The starting design is a helical minibinder of 63 residues, and the model finds no reliable way to seat it on its target, an SCP2 domain-containing protein from Candidatus Marsarchaeota group 2. All structures and effects on binding here are computed rather than measured, and reflect how a structure prediction model judges the interface.

Target sequence: MFKSCIVNFLDCGVILLSMDSPFEILSELVGKAAQNTRLKEKTKDWNKVFQFRPTDSDPFYLVIKGGEVKLEKGSAPNAVATIIMPAGDMVQLFRGQLDAVQAFFSGKLKVEGNMFEAQSLQSLIEATR

Starting binder sequence: SDGGFSAEEKERIAEFAKNVGKQVKSKKAARRYQKMFAQATSDKEIRRMAYRAYKIIKKRLNA

Predicted complex (target, then binder):
Amino acid sequence: MFKSCIVNFLDCGVILLSMDSPFEILSELVGKAAQNTRLKEKTKDWNKVFQFRPTDSDPFYLVIKGGEVKLEKGSAPNAVATIIMPAGDMVQLFRGQLDAVQAFFSGKLKVEGNMFEAQSLQSLIEATR
Amino acid sequence: SDGGFSAEEKERIAEFAKNVGKQVKSKKAARRYQKMFAQATSDKEIRRMAYRAYKIIKKRLNA
């Protein structure tokens, strides 16, 4: 597989570069948040974990503690909210191409746990973009 | 129709209203929000009410 991608560099390279995962998009936003002192101050007293469960790809979670933001693969035992939606829609959500409230009421986005904590996270994501 | 909601949307509106009720301290306020969401007839109205409810609750979440 990976050797075939090297041989078909132009085709495989273009396909790989155009494919996006919600984990990768969120990783970019986390990098921006690390350089944003206003967001660090706003989240200085936070100690919260947010779980993401794309319905068609691997789970990951976000830890916001003491003004620091970390992104991890897998599942966390102590998430205040779990966001469940298709990976493609989740990419659009993180890019600001899909409204979180509209997605929730239309059924594209499900929340387990505290949905207002999820809304607070969405406000941070919008401020980071 | 007149901005009617699908069965799925009505279920999500009810779910949201129930969660607003859990977050407010006053049973009177909780019933008021539940009534407001039940009477909404458009997606724009629901979104506006959802953002208003969130702003009120946000102070409790981060206090």
């Amino acid at each position: 597989m990976f050797k075939s991608c090297i041989v078909n560099f132009l085709d495989c390279g273009v396909i790989l570069l155009s494919m996006d995962s919600p984990f990768e998009i969120l990783s970019e936003l986390v990098g921006k948040a690390a350089q944003n002192t206003r967001l660090k101050e706003k989240t200085k007293d936070w100690n919260k974990v947010f779980q993401f469960r794309p319905t068609d790809s691997d789970p990951f979670y976000l830890v916001i503690k003491g003004g620091e933001v970390k992104l991890e693969k897998g599942s966390a035992p102590n998430a205040v909210a779990t966001i469940i939606m298709p990976a493609g829609d989740m990419v659009q959500l993180f890019r600001g191409q899909l409204d979180a409230v509209q997605a929730f009421f239309s059924g594209k986005l499900k929340v387990e746990g505290n949905m207002f904590e999820a809304q607070s996270l969405q406000s941070l994501i919008e401020a980071t973009r | 129709s007149d901005g009617g909601f699908s069965a799925e949307e009505k279920e999500r509106i009810a779910e949201f209203a129930k969660n607003v009720g859990k977050q407010v301290k006053s049973k009177k306020a909780a019933r008021r929000y539940q009534k407001m969401f039940a009477q909404a007839t458009s997606d724009k109205e629901i979104r506006r009410m959802a953002y208003r409810a969130y702003k009120i609750i946000k102070k409790r979440l981060n206090a």

Each step mutates the working design, meaning the best binder so far.

## Step 1: E15I and R47S

What happens when helices 1 and 3 each lose a charged residue?

Prediction: The pair is expected to hurt and is dropped. Neither version docks convincingly, so contacts cannot explain why.

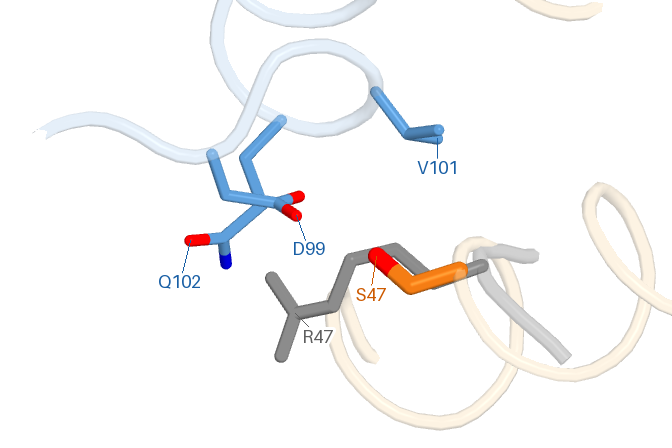
R47S near target D99, V101 and Q102, with the old side chain gray, the new one orange and target residues blue. Throughout, dashed lines are the polar contacts of just the one model drawn; the text follows the consensus of the predictions, so the two can differ.

## Step 2: E8V

How does valine compare with glutamate early in helix 1?

Prediction: E8V comes out far ahead and is kept. The binder now has a well-defined pose, with V8 just grazing target F105, S106 and G107. Such light contact suggests that removing the charge matters more than any added packing.

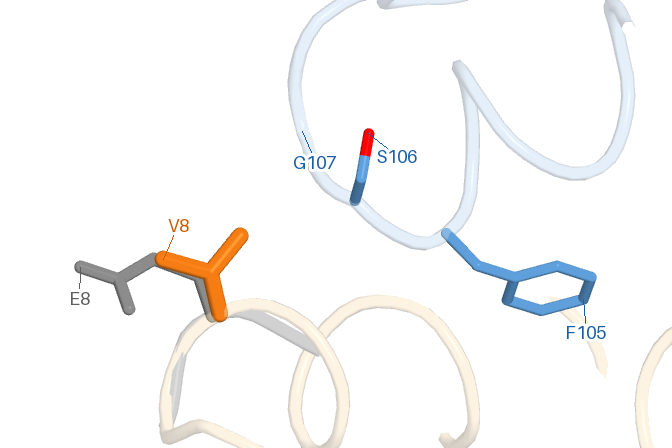
E8V beside target F105, S106 and G107.

## Step 3: N19Y

What does an aromatic ring do farther along helix 1?

Prediction: N19Y is much less likely to bind, by the model, and is discarded. N19 rests against target M115 and F116, whereas with tyrosine the pose becomes uncertain, perhaps because the ring is hard to accommodate.

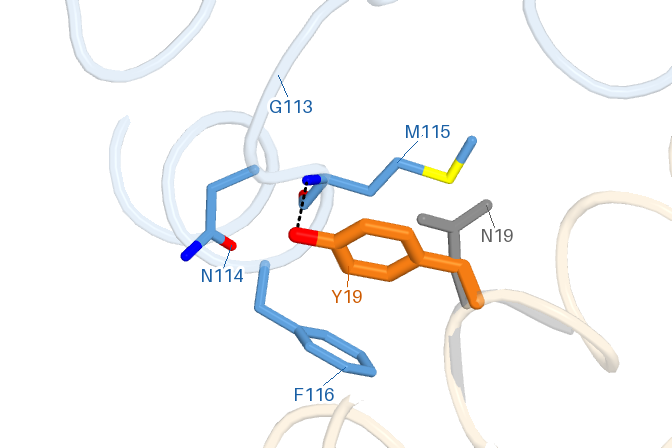
N19Y near target G113, N114, M115 and F116.

## Step 4: R12F and A50Y

What if helices 1 and 3 each receive an aromatic residue?

Prediction: This variant falls far behind and is set aside. In the working design, R12 hydrogen-bonds to the backbone of target F104 and L109, and A50 lies against target F105. The variant has no dependable pose. Lost hydrogen bonds, crowding at position 50 or both could be responsible.

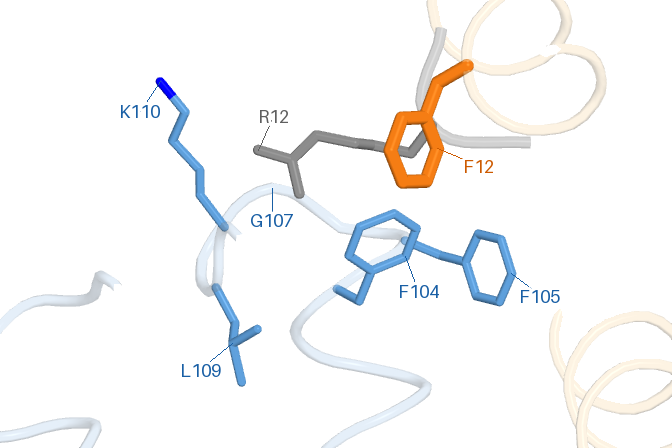
R12F laid onto the earlier design's pose, near target F104, F105 and L109.

## Step 5: K58E

Does reversing a charge in helix 3 matter?

Prediction: K58E comes out about level, so lysine stays. Neither side chain holds a lasting contact with the target. Binder N62 gains packing with target W46 and a hydrogen bond to target K48, without evident benefit.

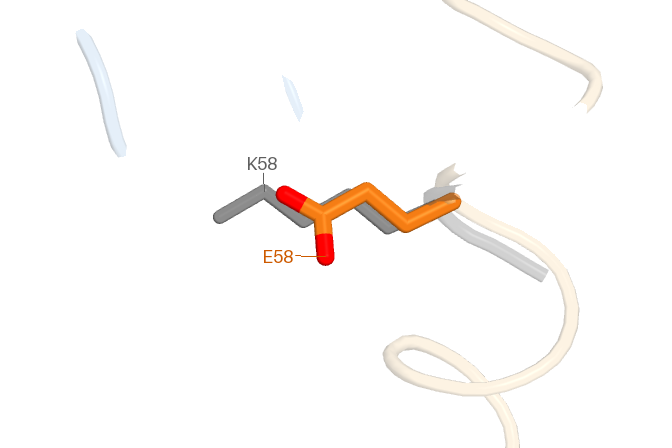
K58E, with no target residue close enough to draw.

## Step 6: R12E and I46A

How does a charge reversal in helix 1 combine with a shorter side chain in helix 3?

Prediction: A much weaker binder is expected, and neither mutation is kept. The model can no longer place it reliably. Glutamate cannot donate R12's hydrogen bonds, and alanine offers target F105 less surface than I46, so either could contribute.

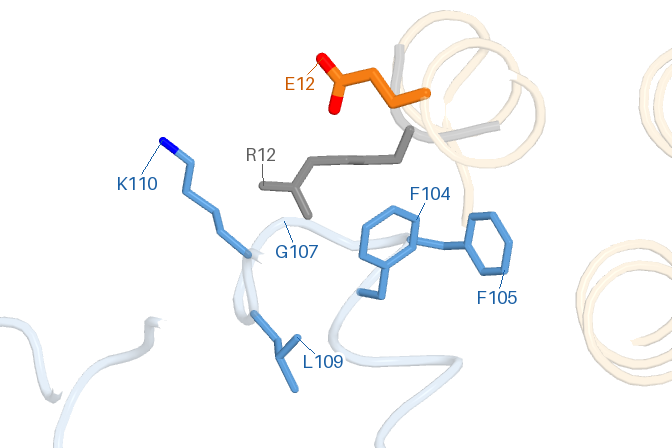
R12E laid onto the earlier design's pose, beside target F104, F105 and L109.

## Step 7: D43M

What follows when methionine replaces an aspartate in helix 3?

Prediction: D43M is expected to help and joins the working design. D43 has no consistent partner, but M43 reaches target F105. Its longer, nonpolar side chain probably covers more of that ring.

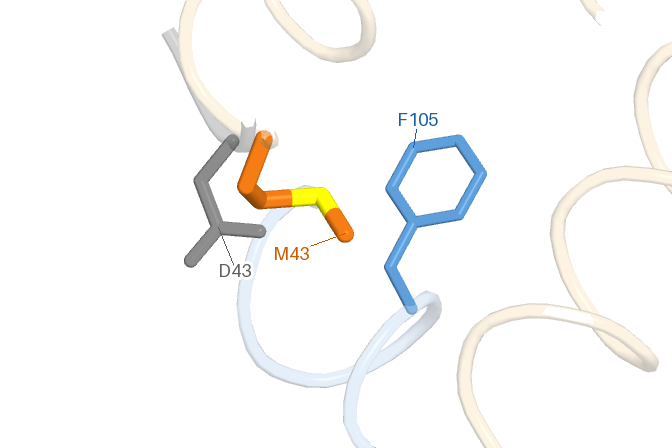
D43M next to target F105.

## Step 8: E15K

How does position 15 of helix 1 respond to a positive charge?

Prediction: E15K is expected to hurt badly, so glutamate remains. E15 leans on target F104, while K15 finds no stable contact. That loss may outweigh the new packing of binder M43 against target Q102 and a hydrogen bond from binder N62 to target K48.

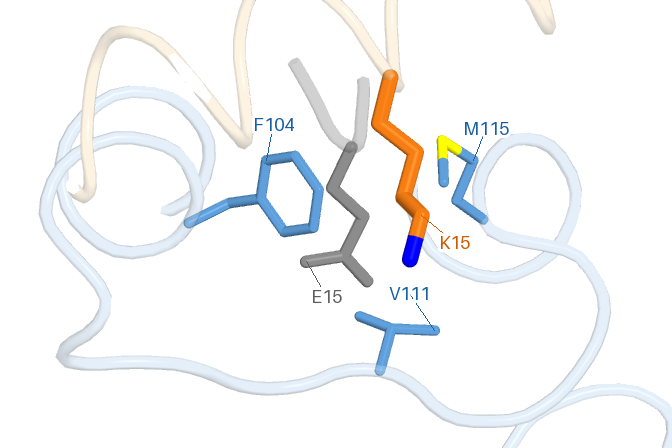
E15K near target F104, V111 and M115.

## Step 9: N19Y

How does tyrosine fare at position 19 with M43 present?

Prediction: It comes out behind and is left out. Y19 keeps asparagine's contacts with target M115 and F116 and adds packing and a hydrogen bond with N114. However, binder E15 shifts from target F104 to M115, suggesting that the bulky ring disturbs the neighboring fit.

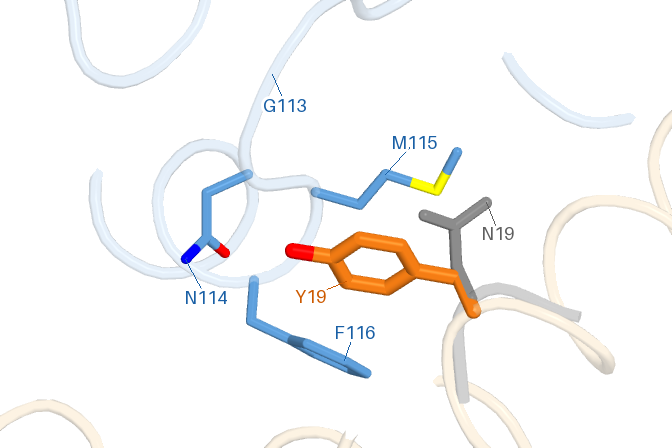
N19Y alongside target G113, N114, M115 and F116.

## Step 10: E15Q

What if position 15 keeps its shape but loses its charge?

Prediction: Little change is expected, and the working design stands. Q15 preserves the contact with target F104 and also meets M115. Set beside E15K, this suggests that packing here matters more than a negative charge.

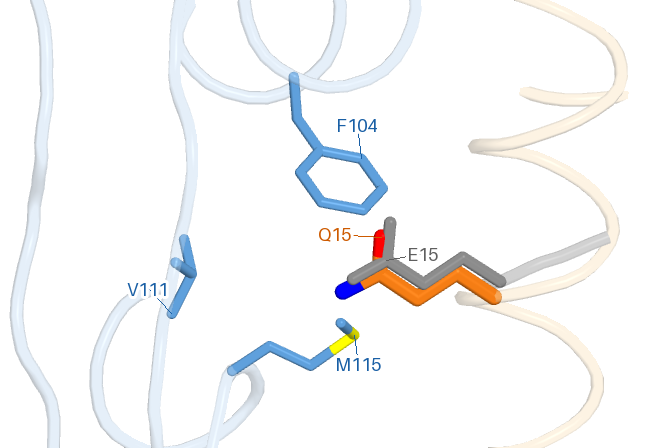
E15Q with target F104, V111 and M115.

## Step 11: V8Y

What does a larger side chain do at position 8?

Prediction: By the model, V8Y is far less likely to bind, so valine stays. Y8 presses on target S106 and G107, which valine only brushes. Meanwhile binder R12, E15 and A50 lose their packing with target G107, F104 and F105, respectively. The ring may wedge the surfaces apart.

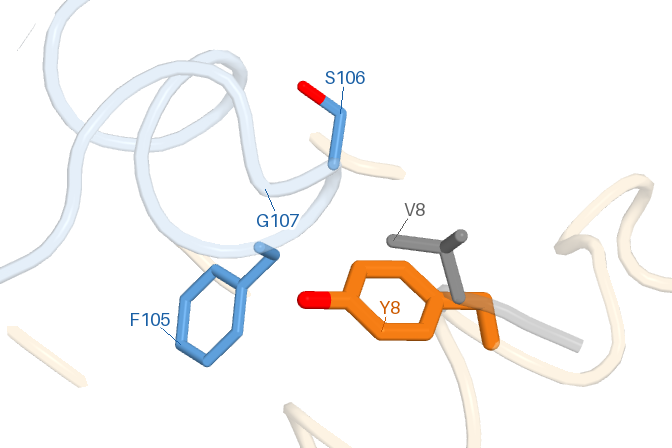
V8Y beside target F105, S106 and G107.

## Step 12: R12L

How does leucine compare with arginine in helix 1?

Prediction: R12L comes out far behind and is rejected. L12 still touches target F104 and F105, but loses G107 and the hydrogen bonds to the F104 and L109 backbone. Those bonds appear important, since new ones from binder Y54 to target Q119 and S123 do not compensate.

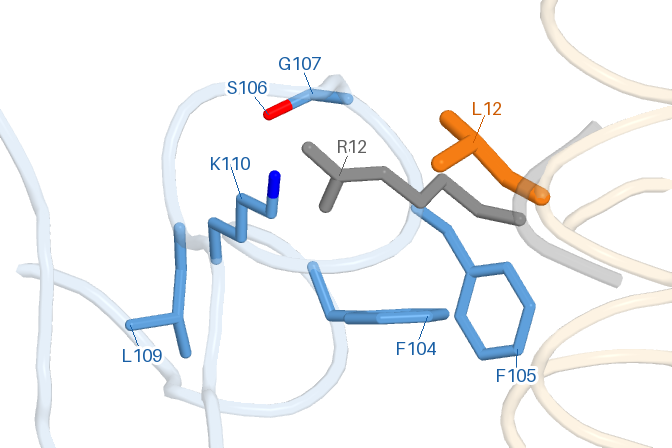
R12L near target F104, F105, G107 and L109.

## Step 13: N19Q and Y54F

What comes of lengthening an amide in helix 1 and removing a hydroxyl in helix 3?

Prediction: The variant is about as likely to bind, by the model, and is not adopted. Q19 meets target M115 and F116 as N19 does. F54 retains target Q119 and trades S120 for V101 and F116. Both mutations seem tolerated, though opposing effects could cancel.

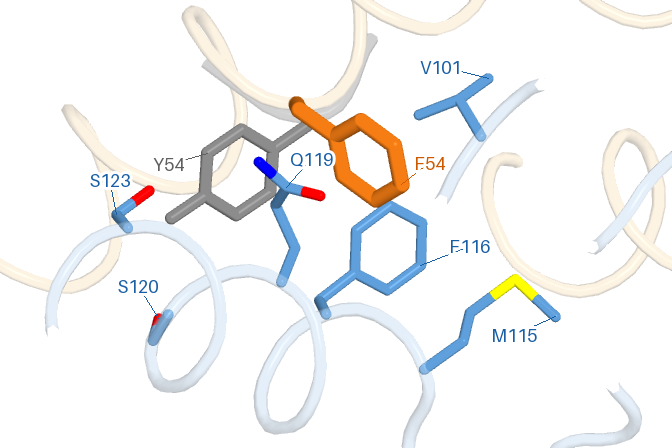
Y54F among target V101, F116, Q119 and S120.

## Step 14: N19E

Does a negative charge at position 19 make a difference?

Prediction: N19E is expected neither to help nor to hurt, so asparagine remains. E19 lies against the same target residues, M115 and F116. The position seems to accept this charge more readily than tyrosine's bulk.

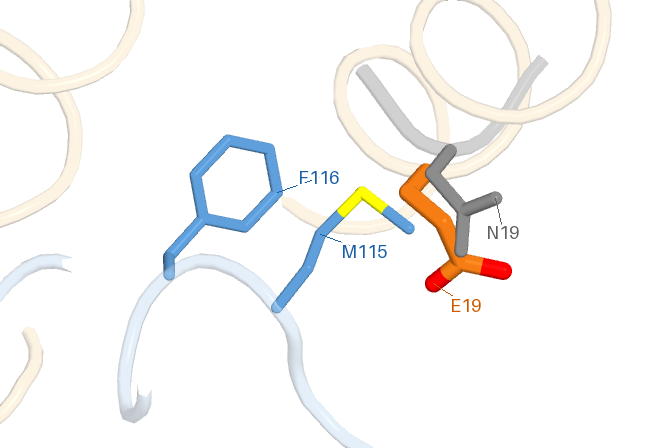
N19E next to target M115 and F116.

## Step 15: R47L and K58E

What happens when helix 3 exchanges two positive residues for leucine and glutamate?

Prediction: The variant is expected to be a stronger binder and becomes the working design. R47 touches only target V101, while L47 also reaches Q102 and F105, a plausible match for this largely nonpolar patch. Unlike K58, E58 meets target S120 and hydrogen-bonds to S123. Binder Y51 and Y54 gain packing with target D99 and V101, respectively. The level result of step 5 points toward leucine, but E58 makes new contacts here and may share the credit.

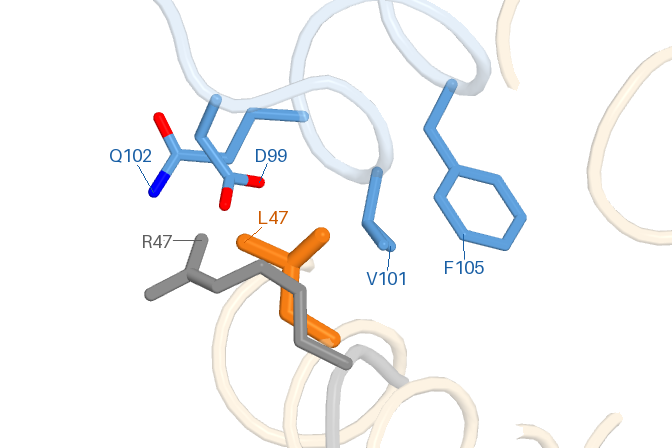
R47L near target D99, V101, Q102 and F105.

## Step 16: E15K and N19Y

How do these helix 1 mutations behave together?

Prediction: They are expected to hurt greatly and are discarded. K15 only skims target F104, V111 and M115, in place of E15's firmer contact with F104. Y19 adds hydrogen bonds to target N114 and the M115 backbone, yet binder Y51 and E58 lose packing with target D99 and S120, respectively. The local gains seem to cost fit elsewhere.

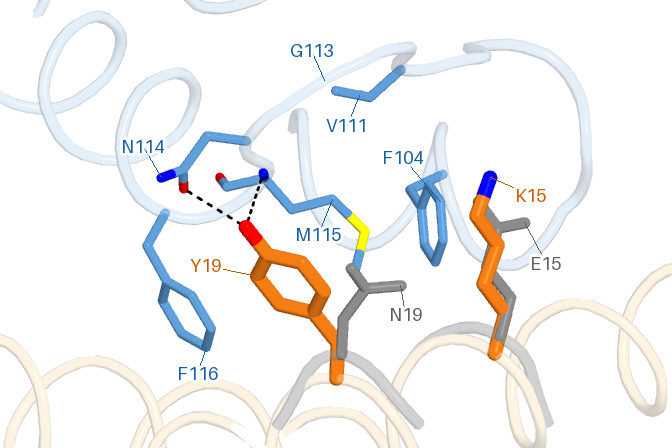
N19Y and E15K with target F104, V111, N114, M115 and F116.

## Step 17: Y51R and Y54A

What if two tyrosines in helix 3 become arginine and alanine?

Prediction: The pair comes out ahead and is kept. R51 replaces tyrosine's hydrogen bond to target D99 with a salt bridge and still touches V101. A54 gives up target V101 but retains F116 and Q119. Charge pairing or a closer fit around alanine could explain the gain, as neither mutation is tested alone.

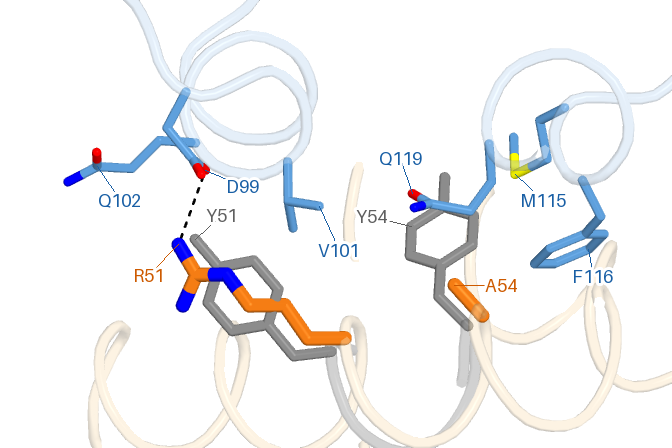
Y54A and Y51R near target D99, V101, F116 and Q119.

## The final design

The best design overall carries E8V, D43M, R47L, Y51R, Y54A and K58E. It comes out far ahead of the start in the prediction, with a confidently modelled interface.

Final binder sequence: SDGGFSAVEKERIAEFAKNVGKQVKSKKAARRYQKMFAQATSMKEILRMARRAAKIIEKRLNA

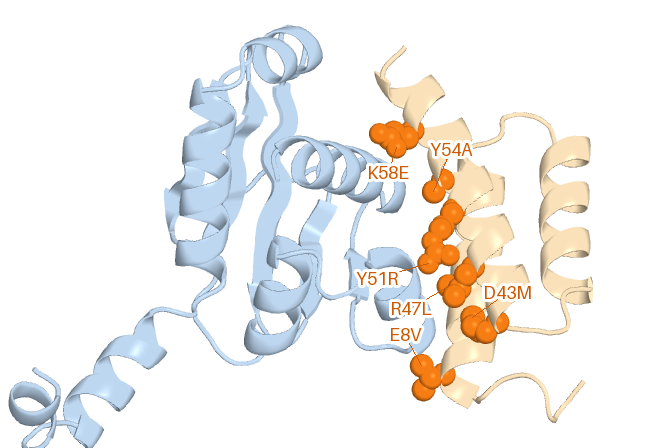
The final complex, with the target pale blue, the binder pale orange and side chains that differ from the start as orange spheres.

## What this target wants

The predictions favor mostly nonpolar cover for the target's phenylalanines, supplied by helices 1 and 3. Binder I13, F16, M43, I46, L47 and A50 surround target F105, while binder F16, N19, V20, Q23, A54, I57 and L61 gather around target F116.

Around that core, they favor specific polar partners. The best supported is binder R12, bonding to the backbone of target F104 and L109. Binder R51 pairs with target D99 and binder E58 with target S123, though both come out ahead only in paired mutations. Binder N62 adds hydrogen bonds to target K48 and S120.

Along helix 1, the model prefers a compact, uncharged valine at position 8, glutamate or glutamine at 15, and a moderately sized polar residue at 19. It disfavors replacing R12, lysine at 15, glutamate at 8, and tyrosine at 8 or 19, even where the ring adds contacts of its own.